Student: How does a binder grip an exposed helix that mixes greasy and polar side chains, with acidic loops nearby? That is the problem posed by this bacterial HNH nuclease domain-containing protein, and the binder is a nanobody.

Target: MAHQVNRTLLNEPFDQLIVLYVWSKATIIPKHDQNEIRKDRCGAWIKFADYGNVNSEYGWEIDHEKPVAKGGTDDLKNLQPLHWRNNRGKGDNWPDWTCSYKSSK

Starting nanobody: QVQLVESGGGLVQAGGSLRLSCVVSGSDITLEGGGWYRQAPGKQRELVAAIALEDLTGYVDSVKGRFTISKDNAKKTVYLQMNSLKPEDTADYFCNLLELITTNKIVWGQGTQVTVSS

Folding the sequences together gives this model.
Amino acid sequence: MAHQVNRTLLNEPFDQLIVLYVWSKATIIPKHDQNEIRKDRCGAWIKFADYGNVNSEYGWEIDHEKPVAKGGTDDLKNLQPLHWRNNRGKGDNWPDWTCSYKSSK
Amino acid sequence: QVQLVESGGGLVQAGGSLRLSCVVSGSDITLEGGGWYRQAPGKQRELVAAIALEDLTGYVDSVKGRFTISKDNAKKTVYLQMNSLKPEDTADYFCNLLELITTNKIVWGQGTQVTVSS
């Protein structure tokens, strides 16, 4: 079975402890509650509560920096938070990829 | 081999307090974060408190304001301070750590039972 986005190597949902850890890597936005809203490396705003929600403008996912298709693993250092649009734009591109979406705020 | 040992549970009356400890032994794991889970009879194990980088914490609504998670990186220990305990908090409590749950073989300890009587 092909690897699915926002899934572990075994195509299972990430444990919520991992979700919180990966969230903690996201950039803090000054004057905003860091537990509720942050931004990914592309400047897209993401909300903790919208994890995995591709119907939200603040939806985000856990991405394997080195894609599973290219041998990437679930090692914590290989996991990053990305807005779902940026995750789609990245795809299996690595190490060279570019951001697709940045919030206007 | 990595072992997780939970302790600090027991029988307590409603309104009471308990402090749970989770000690990790075995390989030289860097403690970057951890969580406490609970499992009541007939229910799935659920995360109730978590601590991650720079002491970022998260709690389920039912324990927010009553439970406090903390860690001691040097002792490779994660703690859960449980105050204002309610009968609904009765469960087996288990800890786990970030590094352990990213493997393809999840290791759990035996847990520590918390029983809250009214």

Tutor: It has to cover greasy surface without stranding polar groups. Initially, its CDR2 and CDR3 loops lie against the target's Leu17, Ile18, Leu20 and Tyr21, while its framework Tyr37 hydrogen-bonds to target Asp15. Numbering is sequential along each chain. All structures and binding changes here are computed, with none measured in the lab.

Student: Briefly, how does Lys105→Glu + Ile106→Asn in the nanobody change binding?

Tutor: Predicted binding stays about as is. Neither CDR3 position holds a steady contact before or after, so the starting sequence remains the working design.

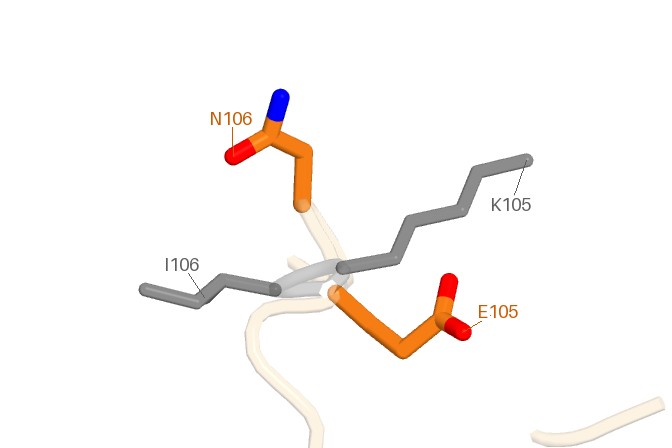
Lys105→Glu + Ile106→Asn, with old side chains gray and new ones orange; target residues, blue in these close-ups, are too distant to appear. In every panel, a dashed line is a polar contact in that particular model; the text counts only contacts that most of the models share.

Student: Is the Glu32→Met + Asn96→Trp + Asn104→Ile variant worse than the working design?

Tutor: Yes, it is predicted to be far worse. Glu32 only grazes target Tyr21, Asn96 grazes target Leu17, and Asn104 has no steady partner. The variant cannot be placed confidently, so contacts identify no culprit.

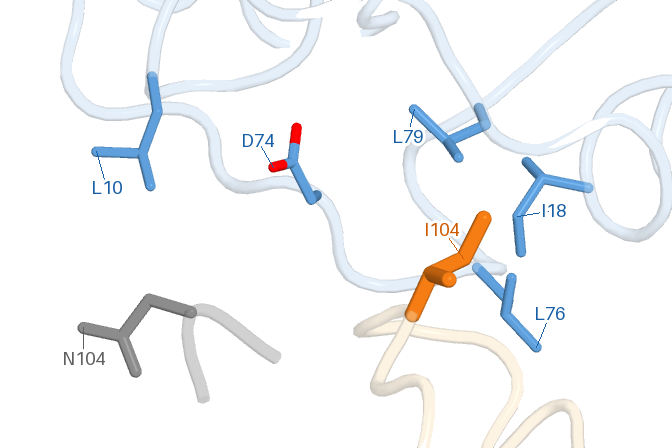
Asn104→Ile, overlaid on the earlier pose, near target Ile18, Leu76 and Leu79.

Student: What consequence does Leu56→Pro + Leu97→Pro have?

Tutor: Modelled binding becomes weaker, with no reliable pose. The substitutions remove a CDR2 leucine lying against target Leu20 and Ser24, and a CDR3 leucine skimming target Leu17. Prolines might also distort both loops.

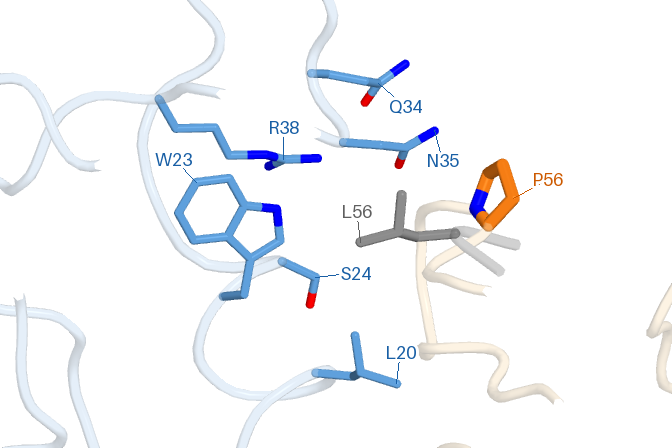
Leu56→Pro beside target Leu20, Trp23 and Ser24.

Student: Is Gly35→Trp + Leu53→Gln expected to bind less well than the working design?

Tutor: Yes, much weaker binding is predicted, and the pose is uncertain. Gly35 in CDR1 sits at the edge of target Leu17, perhaps leaving no room for tryptophan. Leu53, which rests on target Tyr21, is also lost.

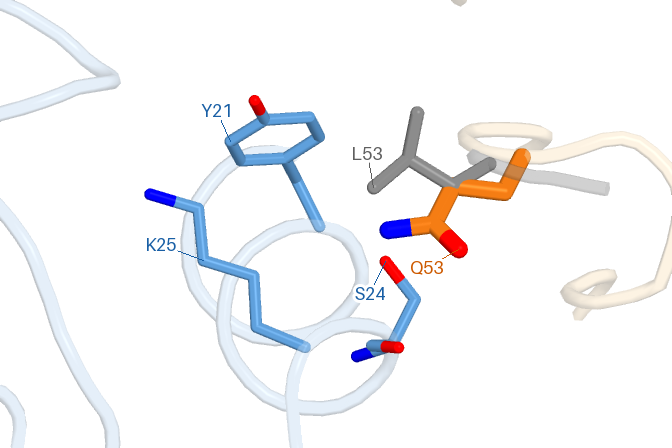
Leu53→Gln, overlaid on the earlier pose, near target Tyr21, Ser24 and Lys25.

Student: True or false: Gly34→Val + Leu53→Lys + Thr102→Glu weakens predicted binding.

Tutor: False, it is predicted to bind better, and becomes the working design. In a shifted pose, Lys53 trades target Tyr21 for Ser24 and Lys25, with a backbone hydrogen bond to Ser24. Glu102 leaves target Ile18 and bonds to the backbone of Leu76, despite the like charge of nearby Asp75. Val34 has no steady contact. The nanobody's Glu99 gains a bond to target Tyr21, while Tyr37 loses its own to Asp15. The new bonds may outweigh the costs, but no substitution is isolated.

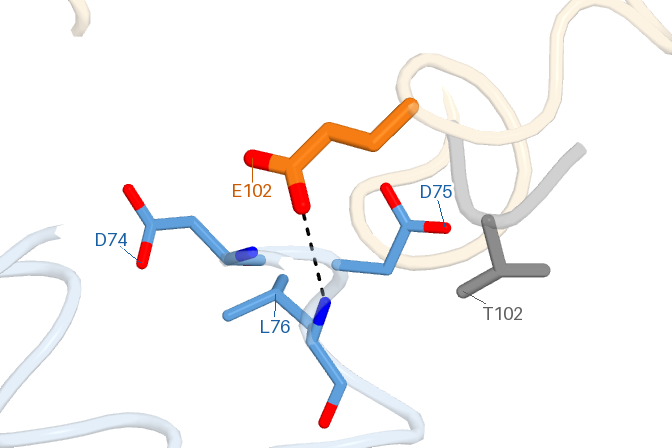
Thr102→Glu near target Asp74, Asp75 and Leu76, with the old binder overlaid on the new pose.

Student: Predict the consequence of Glu54→Phe + Leu98→Phe + Glu99→Asp for target engagement.

Tutor: Far weaker engagement is expected, with no trustworthy pose. Glu54 lies against target Ile28, while Leu98 and Glu99 both meet target Tyr21. A shorter aspartate may not reach that tyrosine's hydroxyl.

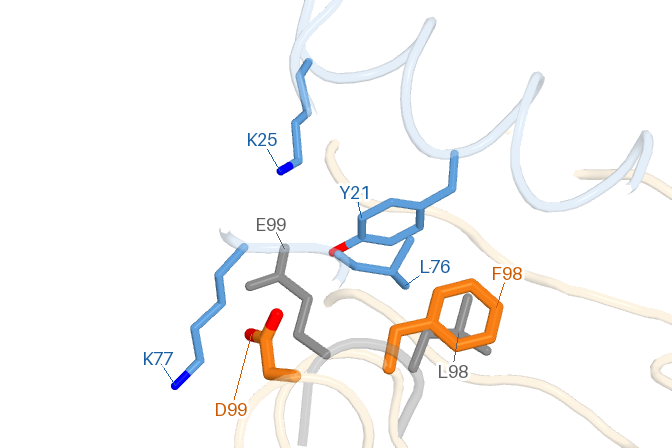
Leu98→Phe + Glu99→Asp, overlaid on the earlier pose, near target Tyr21 and Lys77.

Student: How does Asp28→Gly + Gly33→Asn + Ala52→Val change binding?

Tutor: It sharply erodes predicted binding. Position 28 stays out of contact, Asn33 settles against target Tyr21, and Val52 adds Leu20 to alanine's Tyr21 contact. But the pose moves, breaking the bonds from Lys53 to target Ser24 and from Glu99 to Tyr21, which may cancel the extra packing.

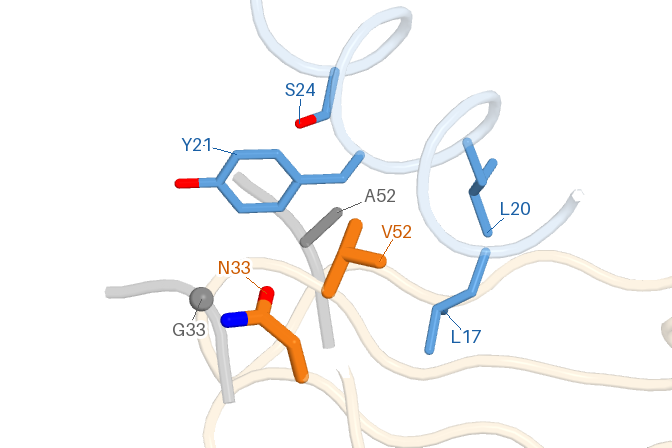
Gly33→Asn + Ala52→Val beside target Leu20 and Tyr21.

Student: Is Glu54→Gln + Leu98→Asp + Glu99→Asp worse than the working design?

Tutor: Yes, far worse in the prediction, and no dependable pose emerges. The same contacts with target Ile28 and Tyr21 are at stake, and a charge replaces leucine beside an aromatic ring. Both variants at these positions share Asp99, so position 98 cannot be blamed alone.

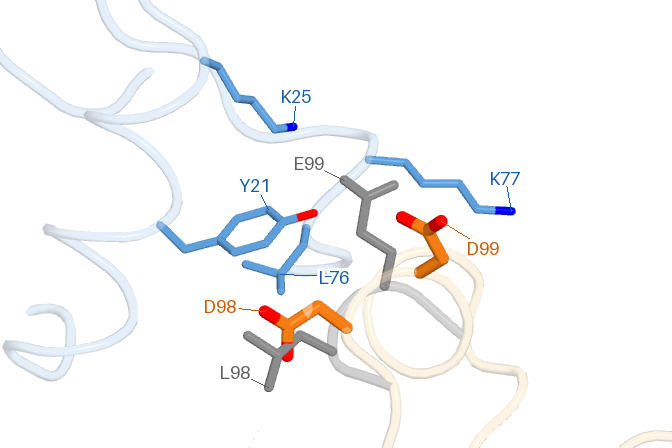
Leu98→Asp + Glu99→Asp, overlaid on the earlier pose, near target Tyr21 and Lys77.

Student: What consequence does Ala52→Val + Asn104→Leu have?

Tutor: Predicted binding becomes stronger, and this is the new working design. Val52 again spans target Leu20 and Tyr21. Where asparagine had no steady contact, Leu104 nestles among target Phe14, Ile18, Asp74, Leu76 and Leu79, a mostly greasy patch that should suit it. The pose shifts, bonding Glu32 to target Tyr21 and Tyr37 to Asp15 and the Leu17 backbone. Val52 also appears in a losing variant, so context seems to matter.

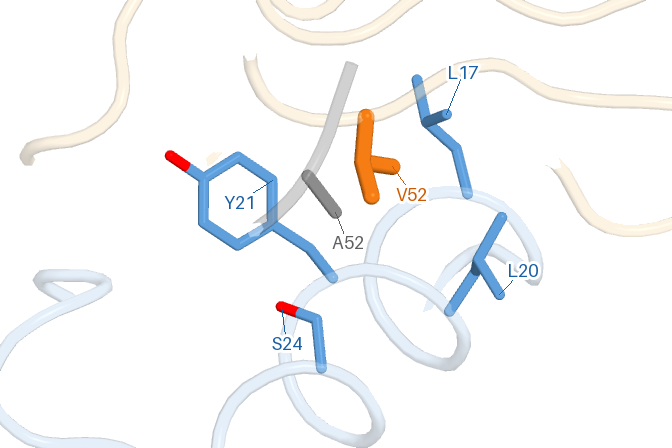
Ala52→Val beside target Leu20 and Tyr21.

Student: Is Leu31→Ile + Glu32→Asp + Glu102→Pro expected to bind less well?

Tutor: Yes, far weaker binding is predicted. Position 31 stays clear, and Asp32 keeps the bond to target Tyr21 but not the packing. Pro102 loses glutamate's backbone-to-backbone bond with target Asp75, plausibly because proline has no amide hydrogen. Lys53's remaining bond to target Ser24 also goes.

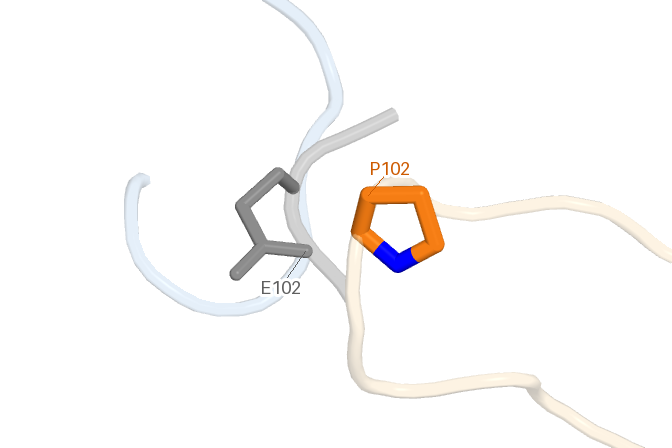
Glu102→Pro, with the old binder overlaid on the new pose and no target residue close enough to draw.

Student: True or false: Thr30→Asn + Thr57→Ile + Glu102→Pro weakens predicted binding.

Tutor: True, modelled binding weakens. Position 30 has no steady partner and position 57 stays marginal. Pro102 again forfeits the bond to target Asp75, and in both variants Leu104 slips off target Leu79, casting suspicion on the proline.

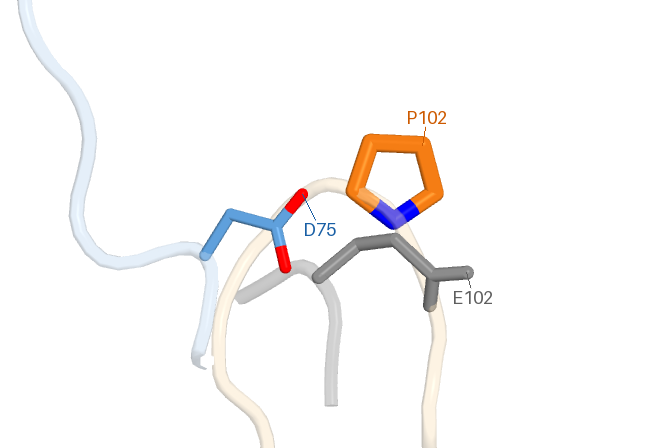
Glu102→Pro beside target Asp75.

Student: Predict the consequence of Leu98→Trp + Glu102→Asn + Leu104→Met.

Tutor: Much weaker engagement is expected. Trp98 exchanges target Ile18 and Tyr21 for Leu17 and Leu76, Asn102 bonds to the backbone of target Asp74 instead of Asp75, and Met104 loses leucine's whole patch. Being hydrophobic seems insufficient without the shape to fit.

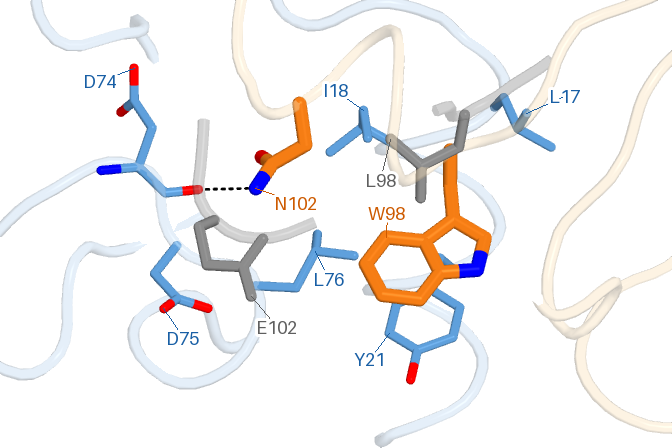
Leu98→Trp + Glu102→Asn near target Leu17, Tyr21, Asp74 and Leu76.

Student: How does Glu32→Asp + Thr57→Ile + Ile106→Asp change binding?

Tutor: It leaves predicted binding roughly as is, and the working design stands. Asp32 lets go of target Tyr21, Asp106 gives up isoleucine's contacts with target Asp15 and Ile18, and Ile57 only brushes target Asn35. New packing by Tyr37 and Ile101 on target Asp15, and by Leu98 on Leu76, may compensate.

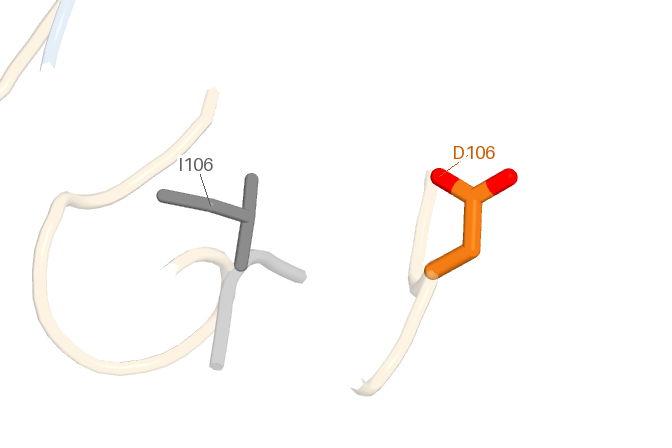
Ile106→Asp, with the old binder overlaid on the new pose and no target residue within drawing range.

Student: Is Val52→Gln + Leu97→Lys + Ile101→Leu worse than the working design?

Tutor: Yes, it is computed to be far worse, with no convincing placement. Polar glutamine may suit target Leu20 and Tyr21 poorly. However, Leu97 beside target Leu17 changes too, as does Ile101, which has a backbone bond with target Leu76.

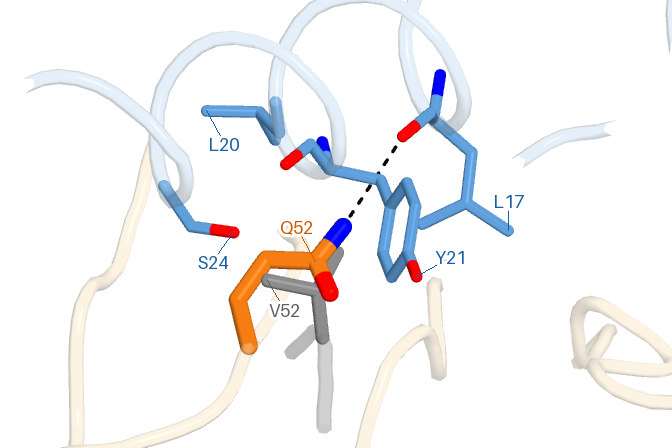
Val52→Gln beside target Leu20 and Tyr21.

Student: What consequence does Lys53→Thr + Thr57→Val + Leu97→Val have?

Tutor: Expected binding becomes weaker. Lysine's long chain lies along target Tyr21 and bonds to Ser24, whereas threonine hardly reaches Ser24. Positions 57 and 97 have little contact to lose, so lost reach is a plausible explanation.

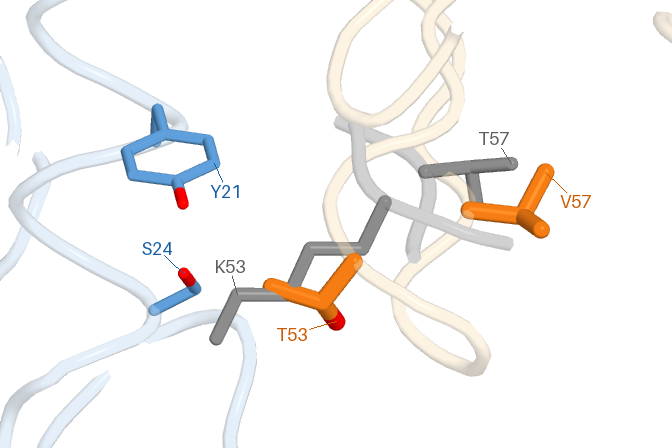
Lys53→Thr + Thr57→Val, with target Tyr21 and Ser24.

Student: Is Gly33→Asp + Thr57→Ile + Gly58→Tyr expected to bind less well?

Tutor: No, better binding is predicted, and this becomes the working design. Both glycines have only glancing contacts, whereas Asp33 lies against target Tyr21 and Tyr58 covers target Leu20 and Phe48, a natural setting for a ring. Glu32 loses its bond to Tyr21. Ile57 stays peripheral and accompanies no gain in earlier variants, so the glycine replacements are the likelier contributors.

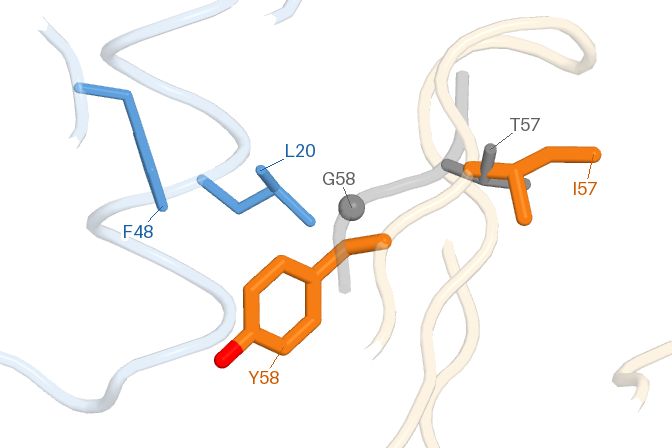
Thr57→Ile + Gly58→Tyr near target Leu20 and Phe48.

Student: True or false: Ala50→Tyr + Leu56→Phe weakens predicted binding.

Tutor: True, predicted binding drops steeply. Tyr50 presses on target Leu17 and Tyr21, where alanine has little contact, and Phe56 leaves target Leu20 for Trp23 and Asn35. The bulk may unseat other residues, since Leu47 loses its backbone bond to target Gln16 and Leu98 leaves Ile18.

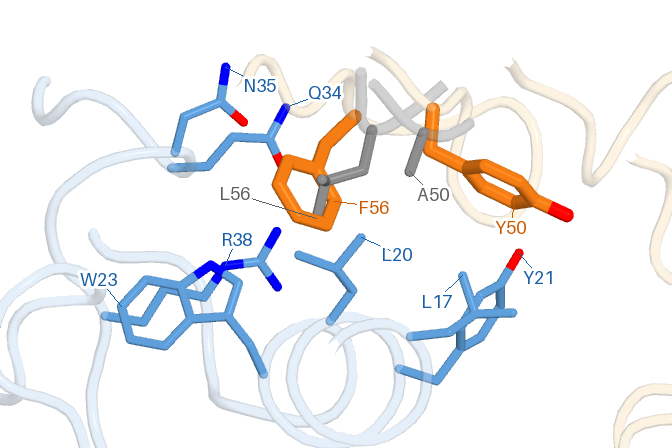
Ala50→Tyr + Leu56→Phe near target Leu17, Leu20, Tyr21 and Trp23.

Student: Predict the consequence of Leu31→Ile + Glu32→Asp + Asp55→Thr.

Tutor: Little change in engagement is expected, so the working design is kept. None of these positions has a steady contact before or after.

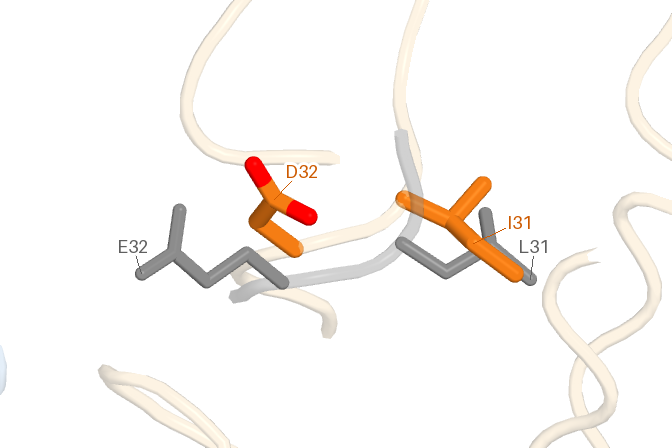
Leu31→Ile + Glu32→Asp, with no target residue near enough to show.

Student: Which design is best overall?

Tutor: The working design, which combines Gly33→Asp + Gly34→Val + Ala52→Val + Leu53→Lys + Thr57→Ile + Gly58→Tyr + Thr102→Glu + Asn104→Leu. Its predicted binding is far better than the start's, though its interface is only moderately certain.

Its sequence: QVQLVESGGGLVQAGGSLRLSCVVSGSDITLEDVGWYRQAPGKQRELVAAIVKEDLIYYVDSVKGRFTISKDNAKKTVYLQMNSLKPEDTADYFCNLLELIETLKIVWGQGTQVTVSS

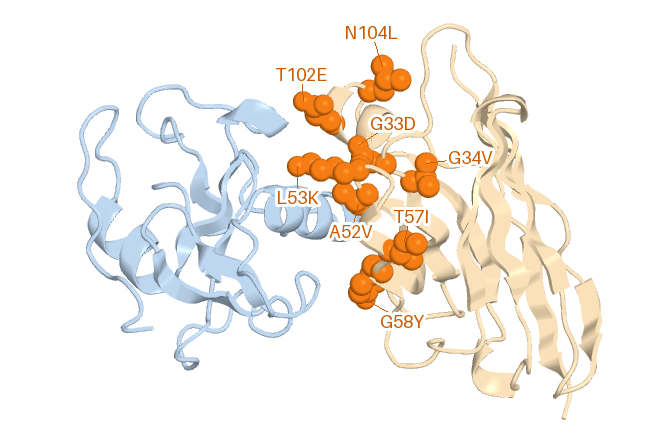
The final complex, target pale blue and nanobody pale orange, with substituted side chains as orange spheres.

Student: So what does this target want?

Tutor: The predictions favor medium-sized aliphatic residues along the target's Leu17, Ile18, Leu20 and Tyr21, supplied by the binder's Val52, Leu56, Leu98 and Ile101. They also favor a ring at binder position 58 against target Phe48, and Asp33 beside Tyr21. Leu104 comes with a gain, though its contacts do not persist.

Around that core, the binder's long Lys53 bonds to target Ser24, framework Tyr37 and Leu47 bond to target Asp15 and Gln16, and Glu102 meets target Leu76.

With the caveat that substitutions come in groups, the predictions disfavor proline at binder positions 56 and 102, added rings at 35, 50, 56 and 98, a short side chain at 53, and polar replacements at 52 and 98.